# Mutating a nanobody against a Paenibacillus phosphatase-domain protein

The target is a phosphotyrosine protein phosphatase I domain-containing protein from Paenibacillus.

Target sequence: MKQPKRIFFWCTHNRCRSQLAASYTSFYADRRVQVDSGGIDPRPVHTLTVQVLQEEHVPCHEESGKLLNMISFVDSDVIIILCDETREACPVIPFGLDYRVWPITDPLAANNPTILAVRQTRDEIKMYVRELLNEYGLLRTF

Starting nanobody, numbered sequentially: QVQLQESGGGLVQAGGSLRLSCAASGNTISDLAMGWYRQAPGKEREFVAAIFITGITHYADSVKGRFTISRDNAKNTVYLQMNSLKPEDTAVYYCASLIPAYWGQGTQVTVSS

In silico complex, binder last:
Amino acid sequence: MKQPKRIFFWCTHNRCRSQLAASYTSFYADRRVQVDSGGIDPRPVHTLTVQVLQEEHVPCHEESGKLLNMISFVDSDVIIILCDETREACPVIPFGLDYRVWPITDPLAANNPTILAVRQTRDEIKMYVRELLNEYGLLRTF
Amino acid sequence: QVQLQESGGGLVQAGGSLRLSCAASGNTISDLAMGWYRQAPGKEREFVAAIFITGITHYADSVKGRFTISRDNAKNTVYLQMNSLKPEDTAVYYCASLIPAYWGQGTQVTVSS
Repeated sequence: MKQPKRIFFWCTHNRCRSQLAASYTSFYADRRVQVDSGGIDPRPVHTLTVQVLQEEHVPCHEESGKLLNMISFVDSDVIIILCDETREACPVIPFGLDYRVWPITDPLAANNPTILAVRQTRDEIKMYVRELLNEYGLLRTF
Repeated sequence: QVQLQESGGGLVQAGGSLRLSCAASGNTISDLAMGWYRQAPGKEREFVAAIFITGITHYADSVKGRFTISRDNAKNTVYLQMNSLKPEDTAVYYCASLIPAYWGQGTQVTVSS
């Protein structure tokens, strides 16, 4: 089976959904895949994002969200868009790129986001990440 | 960007001790929370210990009282002192920074009964 060398995660602010996905992907796949993430309106990684990662002792991939790096994005073998079309405007992906959408609601969109909502989102993203990595044989070593 | 390299792994008898080192290069780690993780064959990677910039430490329940994490910022190095080793401690041990995440290449620890 052909394993990807680079996986890219996108969400609007790159402060929660894509950071959780990138962090768990790096944690499970280790150095077997390069992981990157970005968004269109970057914000610092939210304290609740860090908290739910710390609950499971998963290092946080980055300190702050960043603008989408187009070179990293188009060079990626797997592109994951974490976006809920029923609640937000999702990106238009350039012609010819293969991508997947994980329809995950932004847990920080509410006025007073809760750790329970972020924790639930983390668990949902973790499930998607494990399924993705298992598909490529990256979830287990030896 | 930080590069991490573990050393000090090897074969040891049950009940023995090892000290792992994690040398950092490319940047200082004095401002980074650091940790040790391990992965046994056929298992997922798991947390072992962390040391924060304040000096506060955290340990997995399975290693409390046996393992000690420490850092020497002058040497840009993190250590894991492992005492009273058990066969179930057999794994590849990884050094990591916690935020942002940088990972070392790993060092094998094998504990024979």

All structures and changes in binding here are computed, not measured.

## Leu98→Val

Is it true that Leu98→Val changes binding very little? No, predicted binding deteriorates, and the starting design remains the reference.

Leu98, in the binder's CDR3 loop, rests on target Pro59 and forms a backbone hydrogen bond with target Cys60. The mutant has no reliable pose, but shorter, β-branched valine may fit this backbone pairing poorly.

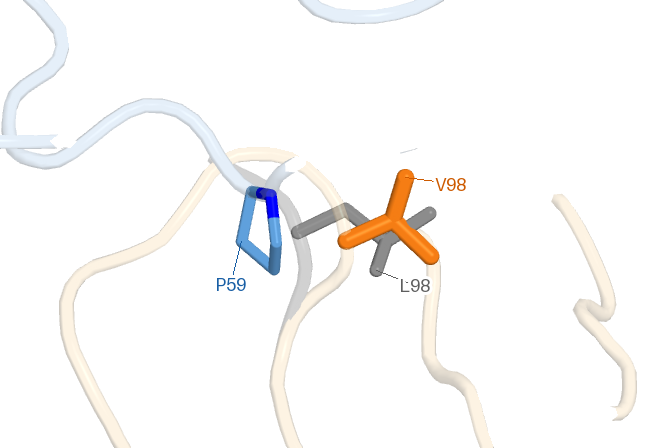
Leu98→Val overlaid on the reference pose near target Pro59, with the old side chain gray, the new one orange and the target blue. These views use one predicted model apiece and draw its polar contacts as dashes; some don't hold up in repeat predictions, and the text doesn't count them.

## Ile99→Lys + Pro100→Asn

What does Ile99→Lys + Pro100→Asn do to binding? It is predicted to impair it.

In the reference CDR3, Ile99 touches target Val50, Cys60 and Glu63, while Pro100 lies against target Glu62 and Glu63. The mutant cannot be placed confidently. Lysine might seem suited to those glutamates, but lost nonpolar packing and loop rigidity may matter more.

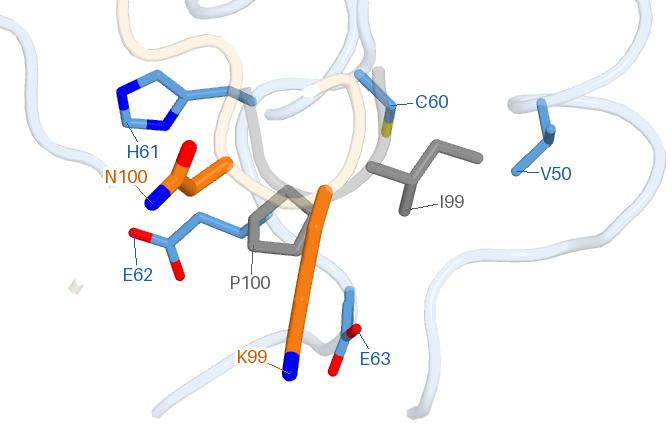
Ile99→Lys + Pro100→Asn overlaid on the reference pose, with target Val50 and Cys60 through Glu63.

## Phe52→Thr

Might the Phe52→Thr mutant bind more poorly? No, it is expected to bind better, and it becomes the reference.

Phe52, in the binder's CDR2, only grazes target Gln54. Threonine makes no lasting contact, and binder Ile99 loses its packing on target Val50, so the contacts do not explain the gain.

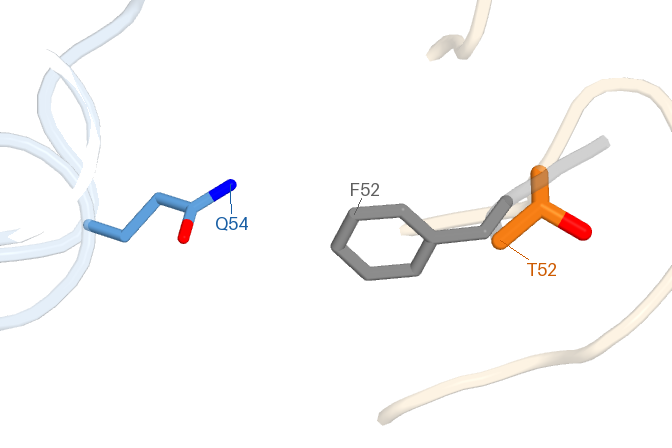
Phe52→Thr beside target Gln54.

## Leu98→Val + Ile99→Tyr

Would Leu98→Val + Ile99→Tyr hurt the nanobody's hold on the target? Yes, it is predicted to hurt badly.

Binder Leu98 pairs with the backbone of target Cys60, and binder Ile99 packs against that cysteine and target Glu63. No dependable pose emerges for the mutant. Valine is unfavorable alone, and a bulky ring next door may add crowding.

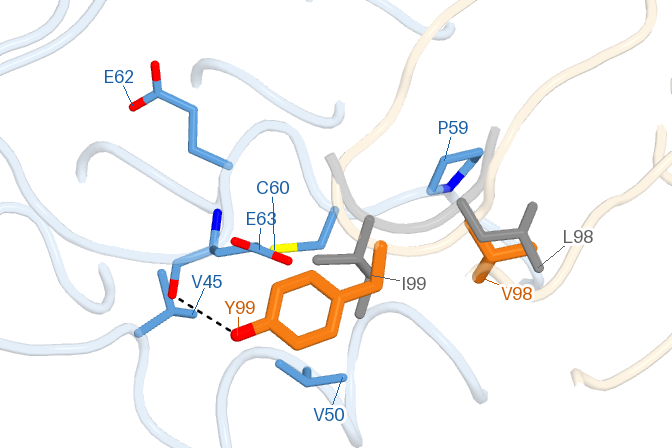
Leu98→Val + Ile99→Tyr among target Val50, Pro59, Cys60 and Glu63.

## Ser97→Asp + Pro100→Lys

Is Ser97→Asp + Pro100→Lys harmful or helpful to the complex? Very harmful, by prediction.

Binder Ser97 skims target Pro59, and binder Pro100 meets target Glu62 and Glu63. The mutant's placement is uncertain. A charge beside the nonpolar target proline could be costly, as could a looser CDR3.

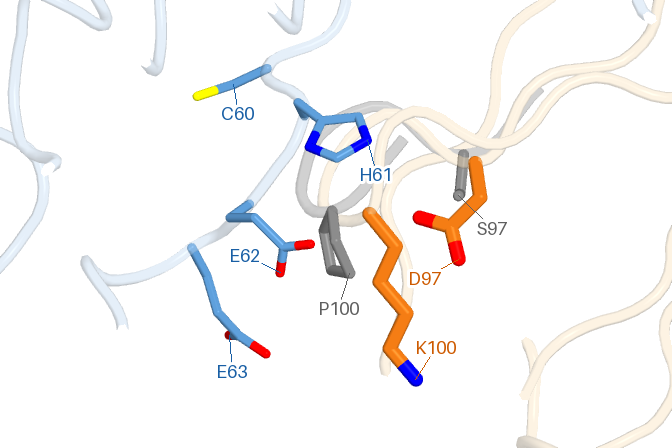
Ser97→Asp + Pro100→Lys overlaid on the reference pose, with target Cys60 through Glu63.

## Ser97→Ile + Leu98→Ile

Is Ser97→Ile + Leu98→Ile expected to enhance or reduce affinity? It is expected to reduce it sharply.

These binder positions lie along target Pro59 and Cys60, and the mutant finds no convincing pose. Like valine, isoleucine branches close to the backbone and may disturb the pairing at position 98, though extra bulk at 97 could also be responsible.

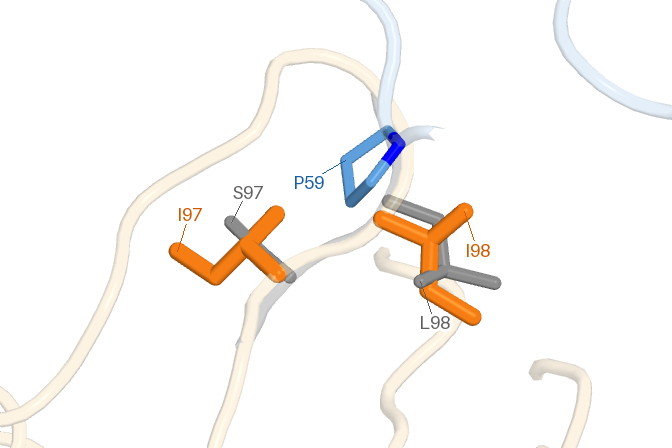
Ser97→Ile + Leu98→Ile overlaid on the reference pose near target Pro59.

## Leu98→Tyr + Ile99→Leu

Is it true that Leu98→Tyr + Ile99→Leu makes little difference? No, predicted binding improves greatly, and this mutant becomes the reference.

Binder Tyr98 keeps the backbone bond to target Cys60 and adds packing on target His57. Binder Leu99 retains the contacts with target Cys60 and Glu63 and regains Val50. Aromatic rings pack well against histidine, and leucine may fit its nonpolar patch better, but their contributions cannot be separated.

The framework shifts too: binder Gln39 and Gly42 engage target Thr141, and binder Glu44 forms a salt bridge with target Arg140. Binder Tyr37 loses its packing on target His57, and binder Ala101 its backbone bond to target His61.

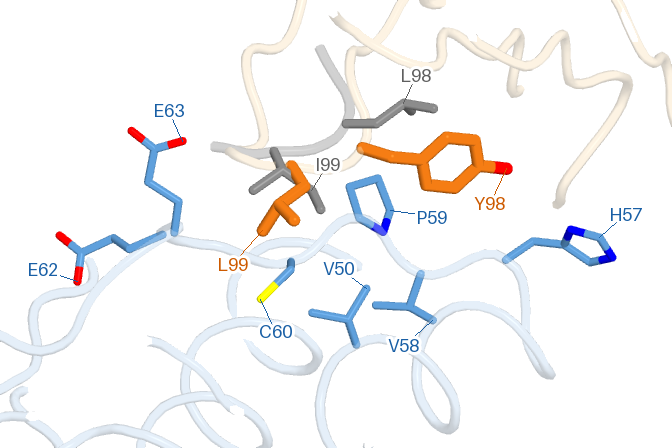
Leu98→Tyr + Ile99→Leu with target Val50, His57, Cys60 and Glu63.

## Thr52→Phe + His58→Asp

What does Thr52→Phe + His58→Asp do to binding? It enhances predicted binding, and both mutations enter the reference.

Neither old CDR2 residue holds a steady contact. The restored Phe52 merely brushes target His57, whereas Asp58 packs against it and hydrogen-bonds to it. Binder Tyr37 regains its packing there, and the framework adds hydrogen bonds to target Phe27 and Thr141. A carboxylate is a natural partner for histidine, although aspartate is not tested alone.

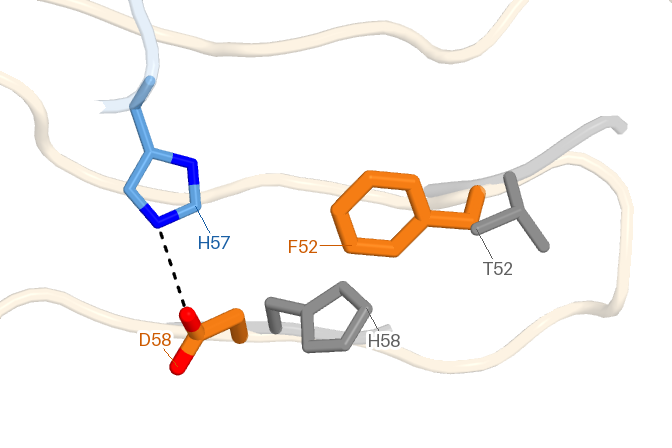
Thr52→Phe + His58→Asp around target His57.

## Ala96→Met + Tyr98→Phe

Might the Ala96→Met + Tyr98→Phe mutant bind more poorly? Yes, much poorer binding is expected.

In the reference, binder Tyr98 now lies against target Gln54 and His57 and hydrogen-bonds to the histidine, while binder Ala96 just reaches target Pro59. The mutant has no trustworthy pose. Either the missing hydroxyl or methionine's bulk could be the cause.

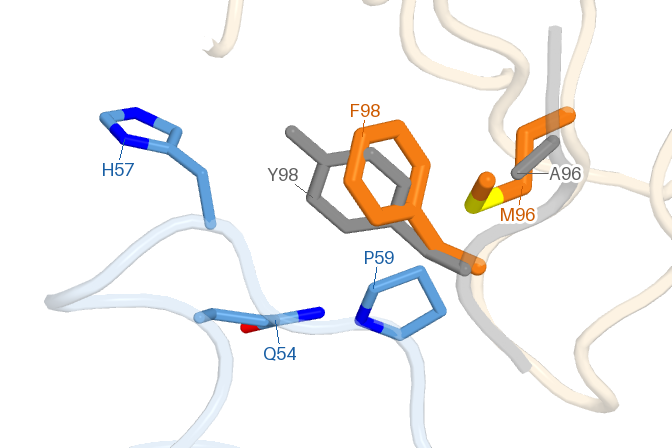
Ala96→Met + Tyr98→Phe with target Gln54, His57 and Pro59.

## Asp58→Phe + Tyr98→Met

Would Asp58→Phe + Tyr98→Met hurt how the binder sticks? Yes, it is predicted to hurt severely.

Binder Phe58 makes no stable contact, and Met98 keeps only the backbone bond to target Cys60. Both positions let go of target His57, as does the packing from binder Tyr37. Hydrophobic bulk seems a poor substitute for polar partners here.

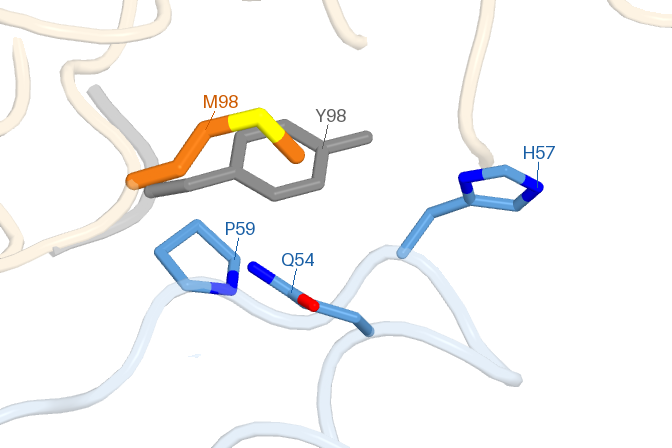
Tyr98→Met with target Gln54, His57 and Pro59.

## Ala101→Leu

Is Ala101→Leu harmful or helpful to the complex? It is predicted to be very harmful.

Ala101, in the binder's CDR3, sits against target Pro59 and shares a backbone hydrogen bond with target Cys60. The mutant cannot be positioned reliably. Backbones this close probably leave too little room for leucine.

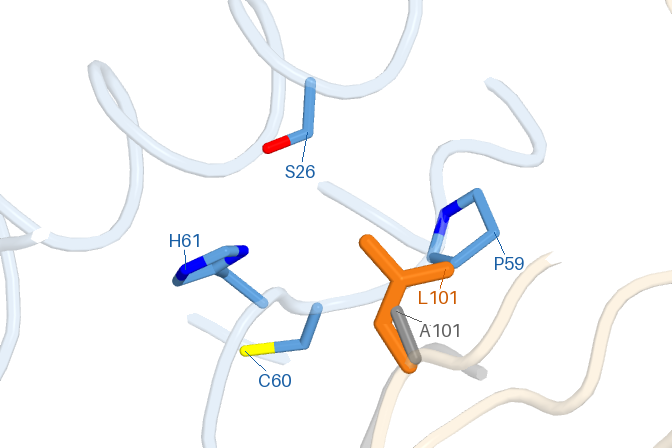
Ala101→Leu overlaid on the reference pose, with target Ser26, Pro59, Cys60 and His61.

## Ala101→Arg

Is Ala101→Arg expected to raise or lower affinity? It is expected to lower it greatly.

Alanine's fit against target Pro59 and Cys60 again gives way to an uncertain pose. With both a greasy and a charged replacement faring badly, size is the likely problem.

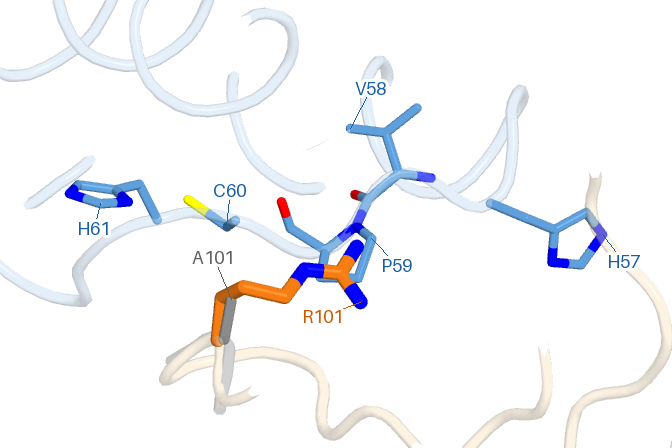
Ala101→Arg overlaid on the reference pose, with target His57 through His61.

## Asp58→Glu

Is it true that Asp58→Glu changes binding very little? Yes, predicted binding is about the same, and the reference keeps aspartate.

Glutamate preserves the packing and hydrogen bond with target His57, though binder Arg45 loses its bond to the backbone of target Phe27. The carboxylate appears to matter more than the chain's length.

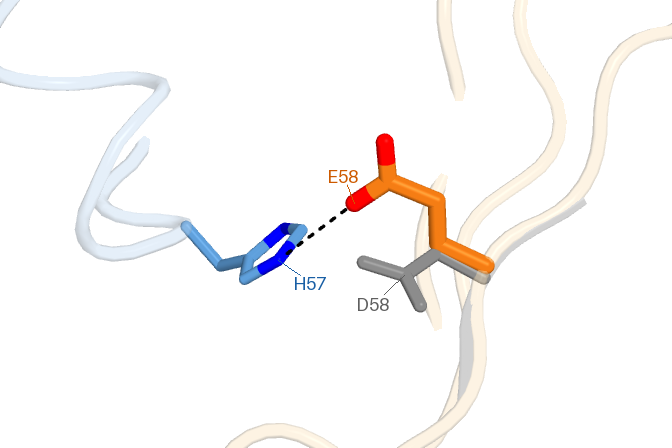
Asp58→Glu beside target His57.

## Asp58→Gly + Ser97→Arg

What does Asp58→Gly + Ser97→Arg do to binding? It strongly impairs predicted binding.

Binder Gly58 loses contact with target His57, and Arg97, like serine, hardly reaches target Pro59. Binder Tyr98 also leaves the histidine, turning to target Leu53 and the backbones of target Val50 and Gln54. Those new contacts apparently fail to compensate.

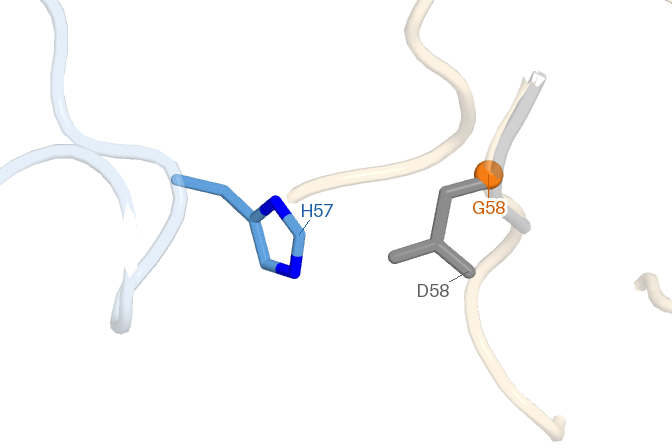
Asp58→Gly beside target His57.

## Asp58→Ser + Tyr98→Asn

Might the Asp58→Ser + Tyr98→Asn mutant bind more poorly? Yes, far poorer binding is expected.

Binder Ser58 has no steady partner, while Asn98 rests on target Pro59 and bonds to the backbone of target Cys60. CDR3 gains backbone hydrogen bonds elsewhere, but the framework loses bonds to target Thr141. Both replacements are polar, yet perhaps too short to reach target His57.

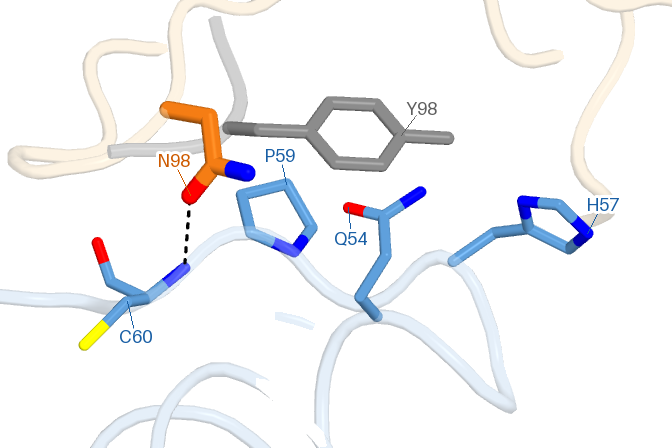
Tyr98→Asn with target Gln54, His57, Pro59 and Cys60.

## His58→Asp + Leu98→Tyr + Ile99→Leu

The best design overall is the reference left by Thr52→Phe + His58→Asp, and it is predicted to bind far better than the start. With Phe52 restored, its net mutations are His58→Asp + Leu98→Tyr + Ile99→Leu.

Final sequence: QVQLQESGGGLVQAGGSLRLSCAASGNTISDLAMGWYRQAPGKEREFVAAIFITGITDYADSVKGRFTISRDNAKNTVYLQMNSLKPEDTAVYYCASYLPAYWGQGTQVTVSS

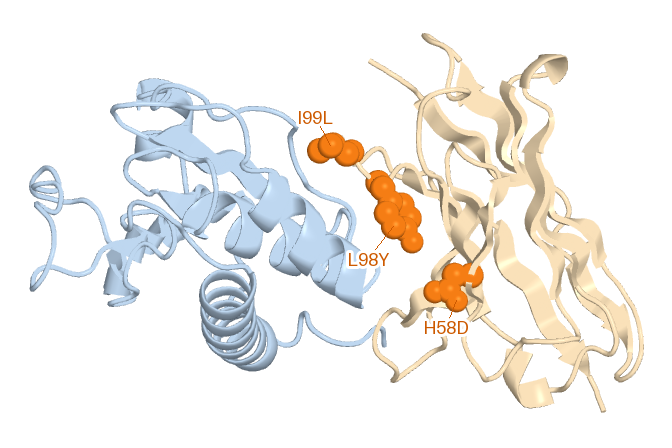
The final complex, with the target pale blue, the binder pale orange and the side chains that differ from the start as orange spheres.

## What this target wants

The predictions favor surrounding target His57 with rings and hydrogen-bonding partners: tyrosine at binder position 98 and aspartate or glutamate at 58, alongside framework Tyr37 and Phe47.

They also favor a CDR3 whose backbone pairs with target Cys60 through positions 98 and 101. That loop does best with nonpolar leucine at 99 against target Val50, proline at 100 against target Glu62 and Glu63, and small alanine at 101 against target Pro59.

The unmutated framework supplies the rest of the modelled interface. Binder Tyr37 and Trp103 cover target Phe27 and Pro59, binder Glu44 and Arg45 form salt bridges with target Arg130 and Asp30 respectively, and the turn around binder Gly42 holds target Thr141.

The clearest things to avoid in the binder are bulk at 101 and valine at 98. Paired mutations also argue, less directly, against lysine at 99 or 100, larger residues at 96 or 97, and giving up the hydrogen bonds to target His57.